The starting design is a 113-residue nanobody modelled against a (2Fe-2S) ferredoxin domain-containing protein from Acidobacteriota. All structures and binding effects described here come from prediction rather than measurement. Numbering runs sequentially along each chain, not by an antibody scheme.

Target: MTRPEKLVAHILVCAHKTCLRQGARDVAKELKQCLRENDLKRRVMLTAVDCLDQCGDGPLAVVYPDGVWYGDLEVEDARRIVEEHIIEGRVVRNRVLCMMRKEDVE

Starting nanobody: QVQLQESGGGLVQPGGSLRLSCAASGTTLNPRYNGWYRQAPGKERELVASIFRYDDPDYAESVEGRFTISRDNVKNTLYLQMNSLKPEDTAMYYCRDHATKSWGQGTQVTVSS

Predicted structure:
């Protein structure tokens, strides 16, 4: 049973057909695998969502509550999101499309 | 180089308490993701307690209410307070720093009458 109050992050992955043609399935699979490997399944929710209105910039993922939108993701970037962003708190800067908050450039 | 050193294990009677420590060097535990795992003979290693940034803990159902994970950021040390110990808690206990993928060498906890 998911305990929302125990989540440290919620990752949204675009599963719209455009993103799927760009490889979103493999990115989502790697995200899920990396979360499992780090025992984060109870702490990080991964949700496949429909169009995020960023067609052409996929594969896309958004990490909340930080509000970081990632694009042009490759499979290795999925691992970096979990290891660097989620675990260490360091944004994967070379894949950022935008940040909803302009605070954290560490 | 990263080192994690567990201590505080031992032999206790059912109902007893122990406090495990994991002293870290070559890395900073806070604000990262750390955990205590245990492995009994013939069983898989299992996550017992974890702590995330903002000192946000979570526990396996089998130990919730009896164990408390904490972290001393000044001493760079992870703790596991183990109360109301049961024979099924007998295991080698390991700490892990997920950021560096590091494990300690373990400390034995034996709960026996």
């Amino acid at each position: 049973m998911t305990r929302p109050e125990k989540l440290v992050a919620h990752i949204l992955v675009c599963a719209h057909k455009t993103c799927l043609r760009q490889g979103a399935r493999d990115v989502a699979k790697e995200l899920k695998q990396c979360l499992r490997e780090n025992d984060l399944k109870r702490r990080v929710m991964l949700t496949a969502v429909d169009c995020l209105d960023q067609c052409g910039d996929g594969p896309l993922a958004v990490v909340y509550p930080d509000g970081v939108w990632y694009g042009d993701l490759e499979v290795e970037d999925a691992r970096r999101i979990v290891e660097e962003h989620i675990i260490e708190g360091r944004v994967v800067r070379n894949r950022v499309l935008c940040m909803m908050r302009k605070e954290d450039v560490e | 180089q990263v080192q994690l050193q567990e201590s505080g294990g031992g032999l206790v009677q059912p109902g007893g308490s122990l406090r495990l420590s994991c002293a870290a060097s070559g890395t900073t535990l806070n604000p990262r993701y750390n955990g205590w795992y245990r492995q009994a003979p013939g069983k898989e290693r299992e996550l017992v307690a974890s702590i995330f940034r903002y000192d946000d803990p979570d526990y396996a159902e089998s130990v919730e209410g009896r164990f408390t994970i904490s972290r001393d950021n000044v001493k760079n040390t992870l703790y596991l307070q183990m109360n109301s110990l049961k024979p099924e808690d007998t295991a080698m206990y390991y700490c892990r720093d997920h950021a560096t993928k590091s494990w300690g060498q373990g400390t034995q906890v034996t709960v026996s009458s």

The nanobody's CDR1 pairs R32 with target E88, while Y33 hydrogen-bonds to the backbone of target N38 and D39 and rests on L40 and I87. In CDR2, F52 covers target V8, L40 and I86, and D56 and D58 form salt bridges with target R43 and R42, respectively. CDR3 lies against target N38, I87 and E88. Each candidate adds nanobody mutations to the template, the best design so far, and is compared with it.

What does Y33K+D58N do? Predicted affinity decreases sharply, and no reliable pose emerges. Lysine removes the ring resting on target L40 and I87, and asparagine removes the charge paired with R42. Either loss could matter.

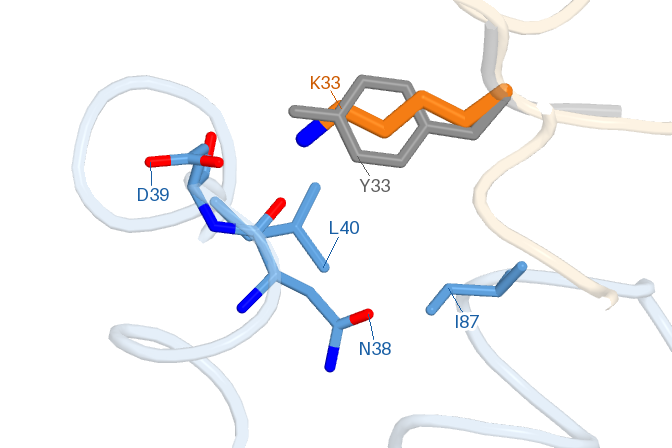
Y33K laid onto the earlier pose near target N38, D39, L40 and I87, with the old side chain gray, the new one orange and the target blue. Each close-up shows one of several predicted models, with close polar atoms joined by dashes; only those that persist from model to model count as bonds in the text.

How does R53P+D58S+A99G fare? It is predicted to impair binding severely, leaving the pose uncertain. Proline cannot replace R53's hydrogen bond to the target's I86 backbone, serine lacks D58's charge, and glycine removes the methyl group against target E88.

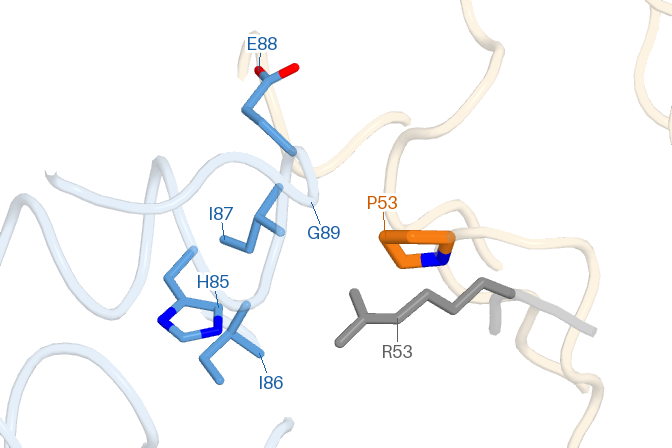
R53P beside target residues H85 to G89.

What about S50G+D58E in CDR2? Computed binding goes far down, with no dependable pose. S50 only grazes target R43 and glutamate keeps D58's charge, so the original contacts offer little explanation.

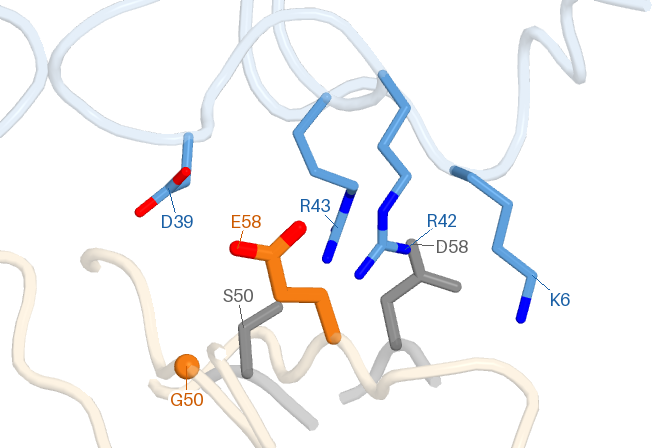
D58E and S50G near target K6, D39, R42 and R43.

What follows from Y33K+H98N? The pair is predicted to destabilize the complex greatly, and its placement is unresolved. Both mutations remove rings that lie against target I87, plausibly leaving that hydrophobic side chain poorly covered.

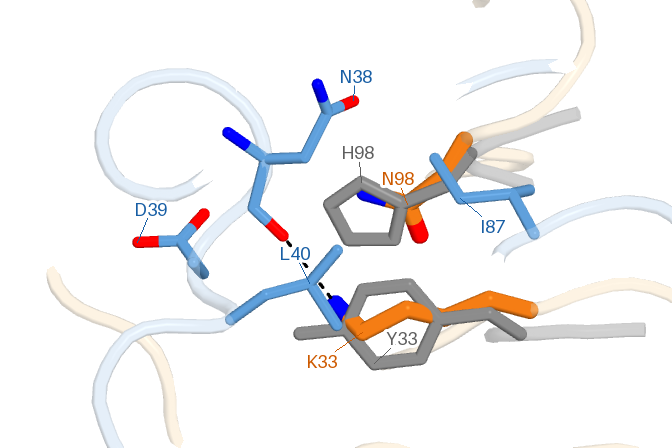
Y33K and H98N with target N38, D39, L40 and I87.

How does the complex respond to F52N+R53K? Predicted affinity decreases steeply, without a credible pose. Polar asparagine seems ill-suited to target V8, L40 and I86, though lysine may also lose R53's hydrogen bond to the I86 backbone.

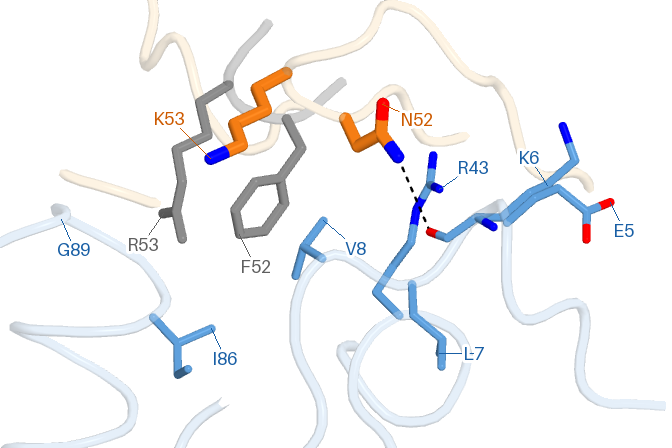
F52N and R53K near target V8, R43 and I86.

Where does Y33R+R53N+H98F lead? It is predicted to diminish binding greatly, and no pose is trustworthy. Y33R puts a charge beside target L40 and I87, but the residues contacting I86 and N38 from positions 53 and 98 change too, so the cause stays open.

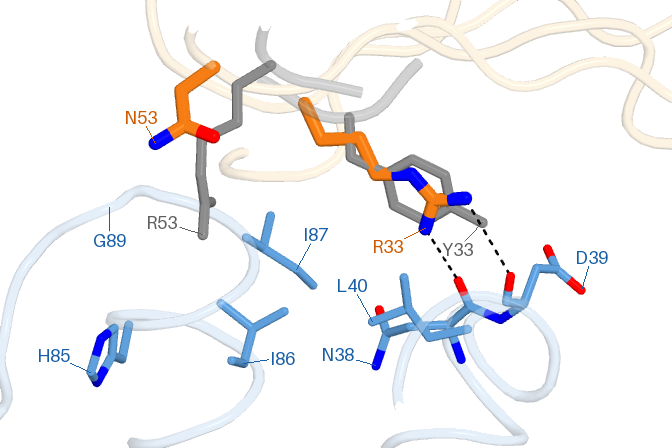
Y33R and R53N near target N38, D39, L40, I86 and I87.

What happens with Y33H+D58I? Computed binding stays about level. Histidine keeps a ring on target L40 and a hydrogen bond to the N38 backbone. Isoleucine trades the R42 salt bridge for packing along target K6, R42 and R43, whose long aliphatic stems can accommodate a nonpolar neighbour.

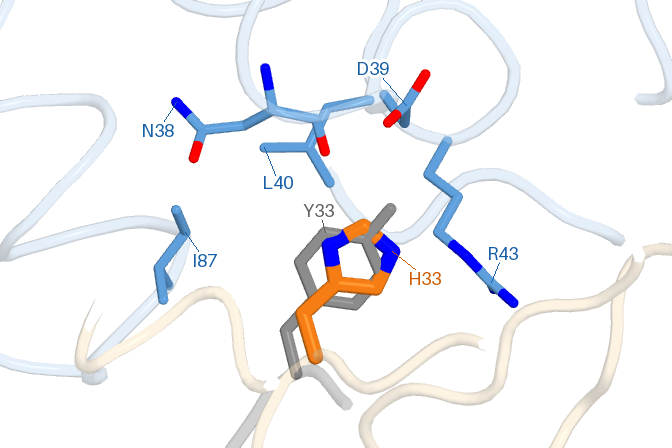
Y33H with target N38, D39, L40, R43 and I87.

What is the effect of R32N+D58W? Predicted affinity is essentially unchanged. Asparagine replaces the salt bridge to target E88 with a hydrogen bond to its backbone, tryptophan lies on R42 and R43, and nanobody R53 now pairs with target D66. The original salt bridges at 32 and 58 appear replaceable here.

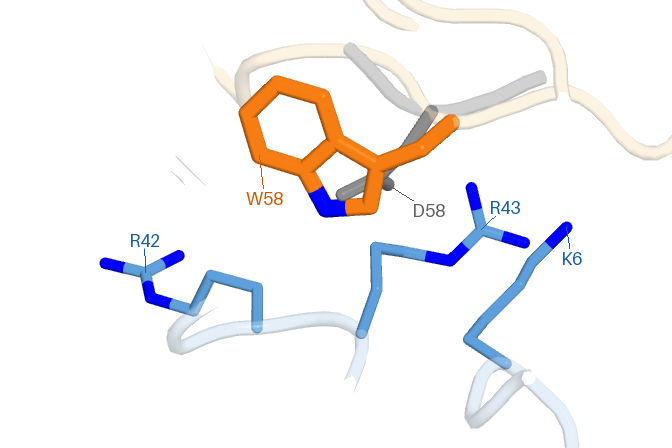
D58W beside target K6, R42 and R43.

And P57N+Y59Q in CDR2? Computed binding hardly moves. Position 57 bonds to target K6 through its backbone, which asparagine preserves. Glutamine adds a backbone hydrogen bond to target R42, without evident benefit.

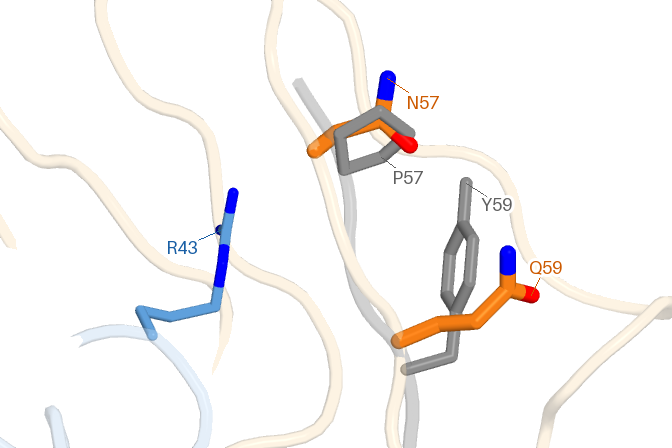
P57N and Y59Q near target R43.

What does Y54R+D56S bring? It is predicted to improve binding and becomes the template. Serine keeps the backbone hydrogen bond to target R43 and replaces the salt bridge with another hydrogen bond. Position 54 has no stable contact before or after, and CDR3 loses some packing, so the contacts do not readily explain the gain.

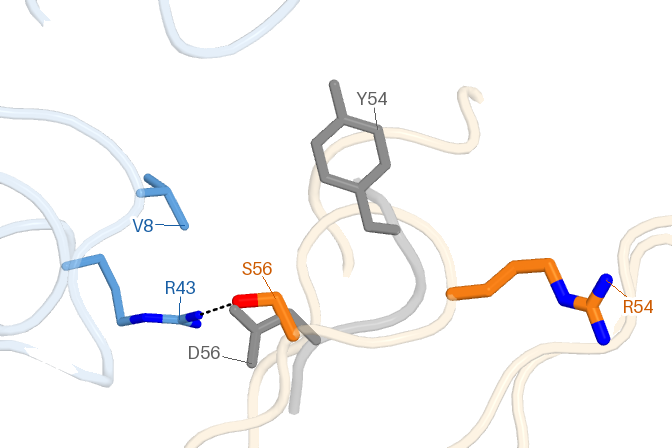
D56S and Y54R near target V8 and R43.

How does R53M+P57T compare? Predicted affinity increases, and both mutations carry forward. Position 53 now lacks a persistent contact with either side chain, and threonine retains the backbone bond to target K6. Nanobody R32 gains a hydrogen bond to the target's H85 backbone, so the benefit may be indirect.

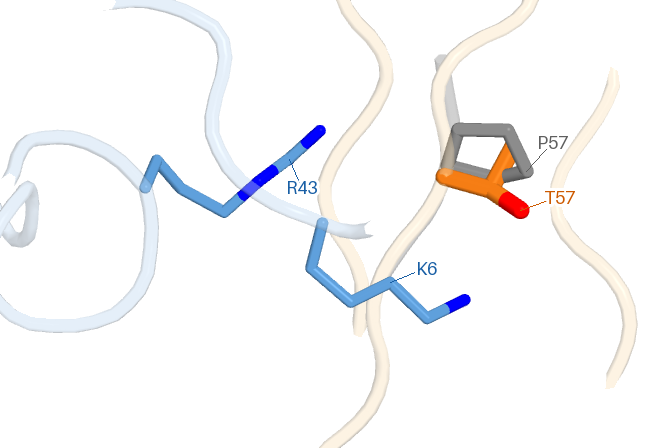
P57T with target K6 and R43.

What comes of Y33L+S56G? Computed binding goes down sharply, and the pose becomes unreliable. Leucine is hydrophobic but has no hydroxyl for the backbone of target N38 and D39, while glycine removes the hydroxyl available to R43.

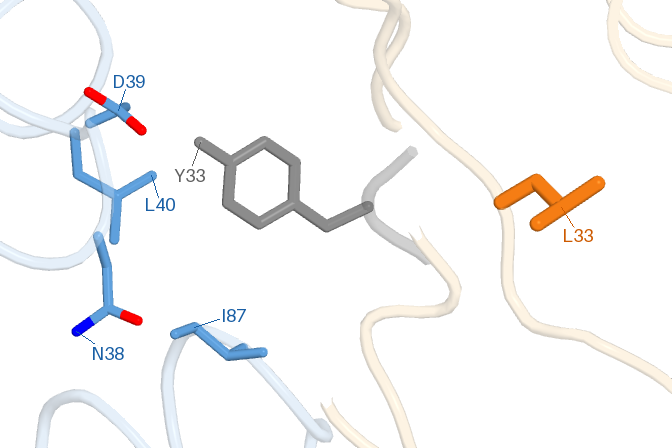
Y33L laid onto the earlier pose beside target N38, D39, L40 and I87.

What results from N30A+Y33A+F52I? The trio is predicted to impair binding strongly. Position 30 has no lasting contact either way. Alanine at 33 reaches target I87 but abandons N38, D39 and L40, and isoleucine keeps V8 but leaves L40 and R43. New packing by nanobody M53 on target V8 and I86 apparently cannot compensate.

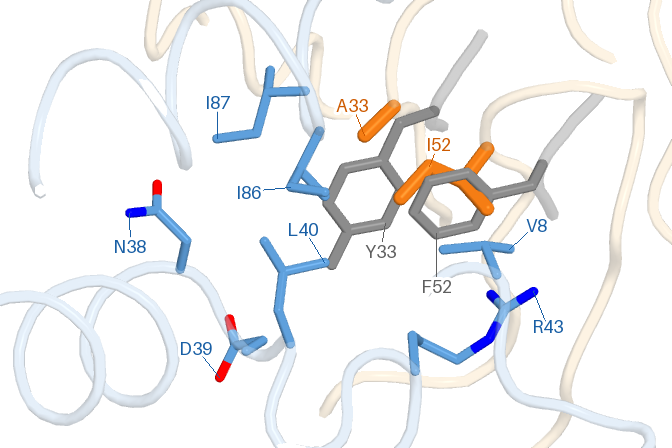
F52I and Y33A near target V8, N38, D39, L40 and I87.

What about N30A+F52L+H98F? This candidate is predicted to stabilize the complex and becomes the template. A30 remains without stable contacts, leucine packs on target V8 and R43, and phenylalanine settles against N38, which histidine only brushed. Nanobody Y33 adds packing on N38 and a backbone-to-backbone bond with I87, and M53 meets V8. The smaller residue at 52 may let its neighbours sit closer, although no mutation is isolated.

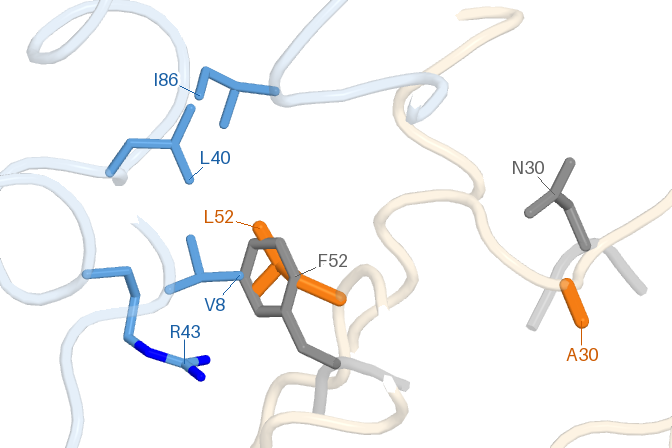
F52L and N30A with target V8, L40, R43 and I86.

How does P31K+F98Y perform? Predicted affinity decreases. Lysine in CDR1, like proline, only skims the target near E88. Tyrosine stays on target N38 and adds a hydrogen bond to D39, so the contacts do not explain the decline. Losing proline's rigidity is one possibility.

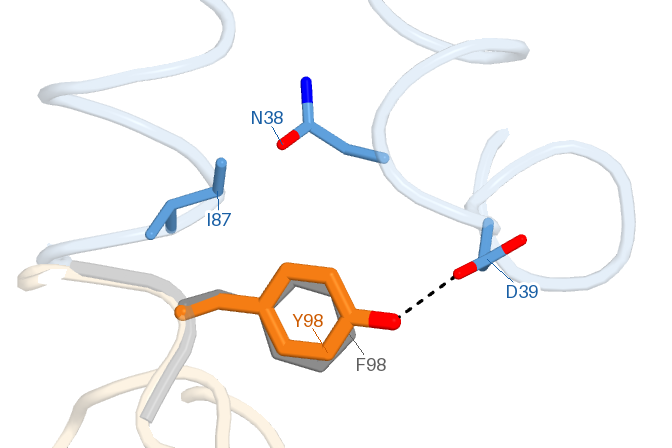
F98Y beside target N38, D39 and I87.

What does Y33F+S50T+S56D do? It is predicted to diminish binding drastically, with no convincing pose. Phenylalanine lacks the hydroxyl that bonds to the target backbone at N38 and D39, and the other mutations alter serines that hydrogen-bond to R43. Earlier templates tolerate D56, which casts more suspicion on its companions.

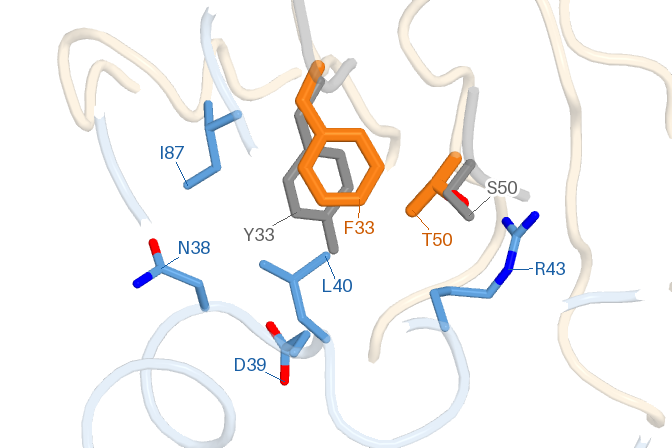
Y33F and S50T near target N38, D39, L40, R43 and I87.

How does L52I+D58I turn out? Computed binding goes down substantially. I52 holds target V8 but loses R43, and I58 keeps its packing but gives up the R42 salt bridge. D58I appears in an earlier neutral candidate, so isoleucine's branching near the backbone at 52 is the likelier problem, though the template has since changed.

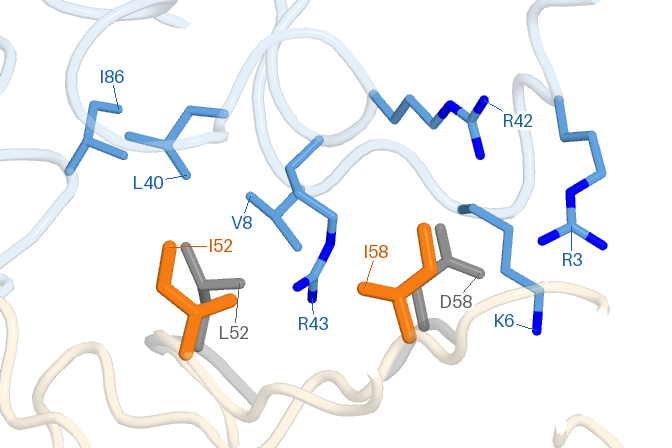
D58I and L52I near target K6, V8, R42 and R43.

What is the outcome of L52F+A99G? Predicted affinity decreases greatly. Phenylalanine regains target L40 and I86, but nanobody Y33 loses its N38 packing and I87 backbone bond, and M53 leaves V8. Glycine also gives up most of the contact with target E88.

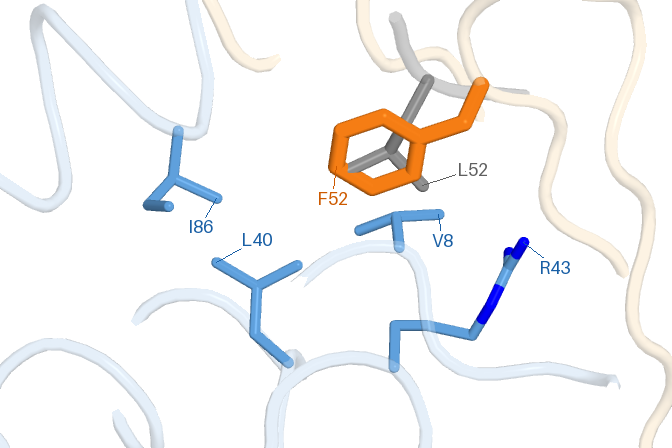
L52F with target V8, L40, R43 and I86.

And L52F+M53G? The pair is predicted to destabilize the complex severely. Phenylalanine adds packing on target L40, but glycine forfeits methionine's hold on V8 and I86, and nanobody R54 loses its bond to the V8 backbone. Y33 sheds the same contacts as in the previous candidate, suggesting that the larger ring at 52 shifts the fit.

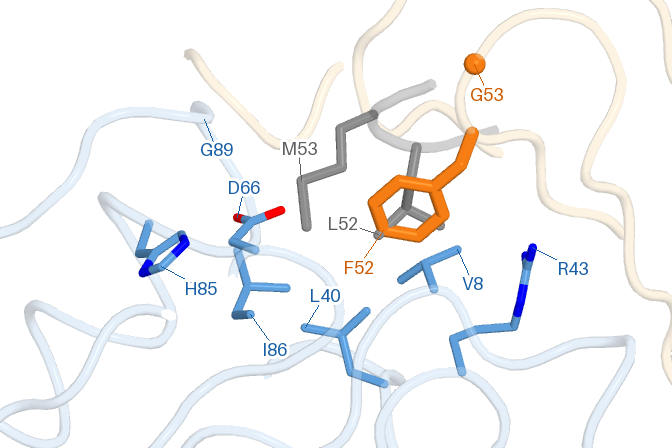
L52F and M53G near target V8, L40, R43 and I86.

The best design overall carries N30A+F52L+R53M+Y54R+D56S+P57T+H98F. Its predicted binding is far stronger than that of the starting design, and its interface is modelled with confidence.

Final nanobody: QVQLQESGGGLVQPGGSLRLSCAASGTTLAPRYNGWYRQAPGKERELVASILMRDSTDYAESVEGRFTISRDNVKNTLYLQMNSLKPEDTAMYYCRDFATKSWGQGTQVTVSS

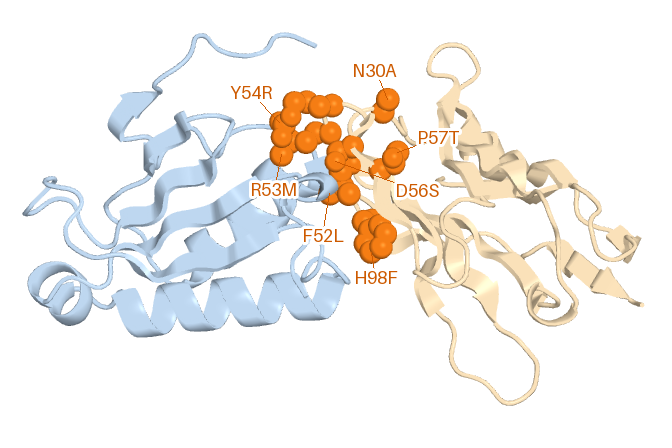
The whole final complex, with the target pale blue, the nanobody pale orange and the side chains that differ from the start as orange spheres.

The predictions favor tyrosine at nanobody position 33, where a ring covers target L40 and I87 and a hydroxyl reaches the backbone of N38 and D39. Histidine is the only replacement seen in a candidate that holds its ground. Around target V8 and I86, they favor flexible hydrophobic side chains, leucine at 52 and methionine at 53. Target R43 suits small hydrogen-bonding serines at 50 and 56, and CDR3 places F98 against target N38 and A99 against E88.

Charged partners complete the modelled interface: nanobody R54 with target D66, D58 with R42, and framework E64 with R3 and K6. Position 57 tolerates several side chains, and 58 accepts bulky nonpolar ones in the starting background.

The predictions argue against charged or aliphatic residues at 33, against asparagine or isoleucine at 52, and against restoring phenylalanine there once its neighbours have changed. Every candidate that introduces glycine also fares poorly. Because mutations always arrive together, these preferences remain inferences from combinations.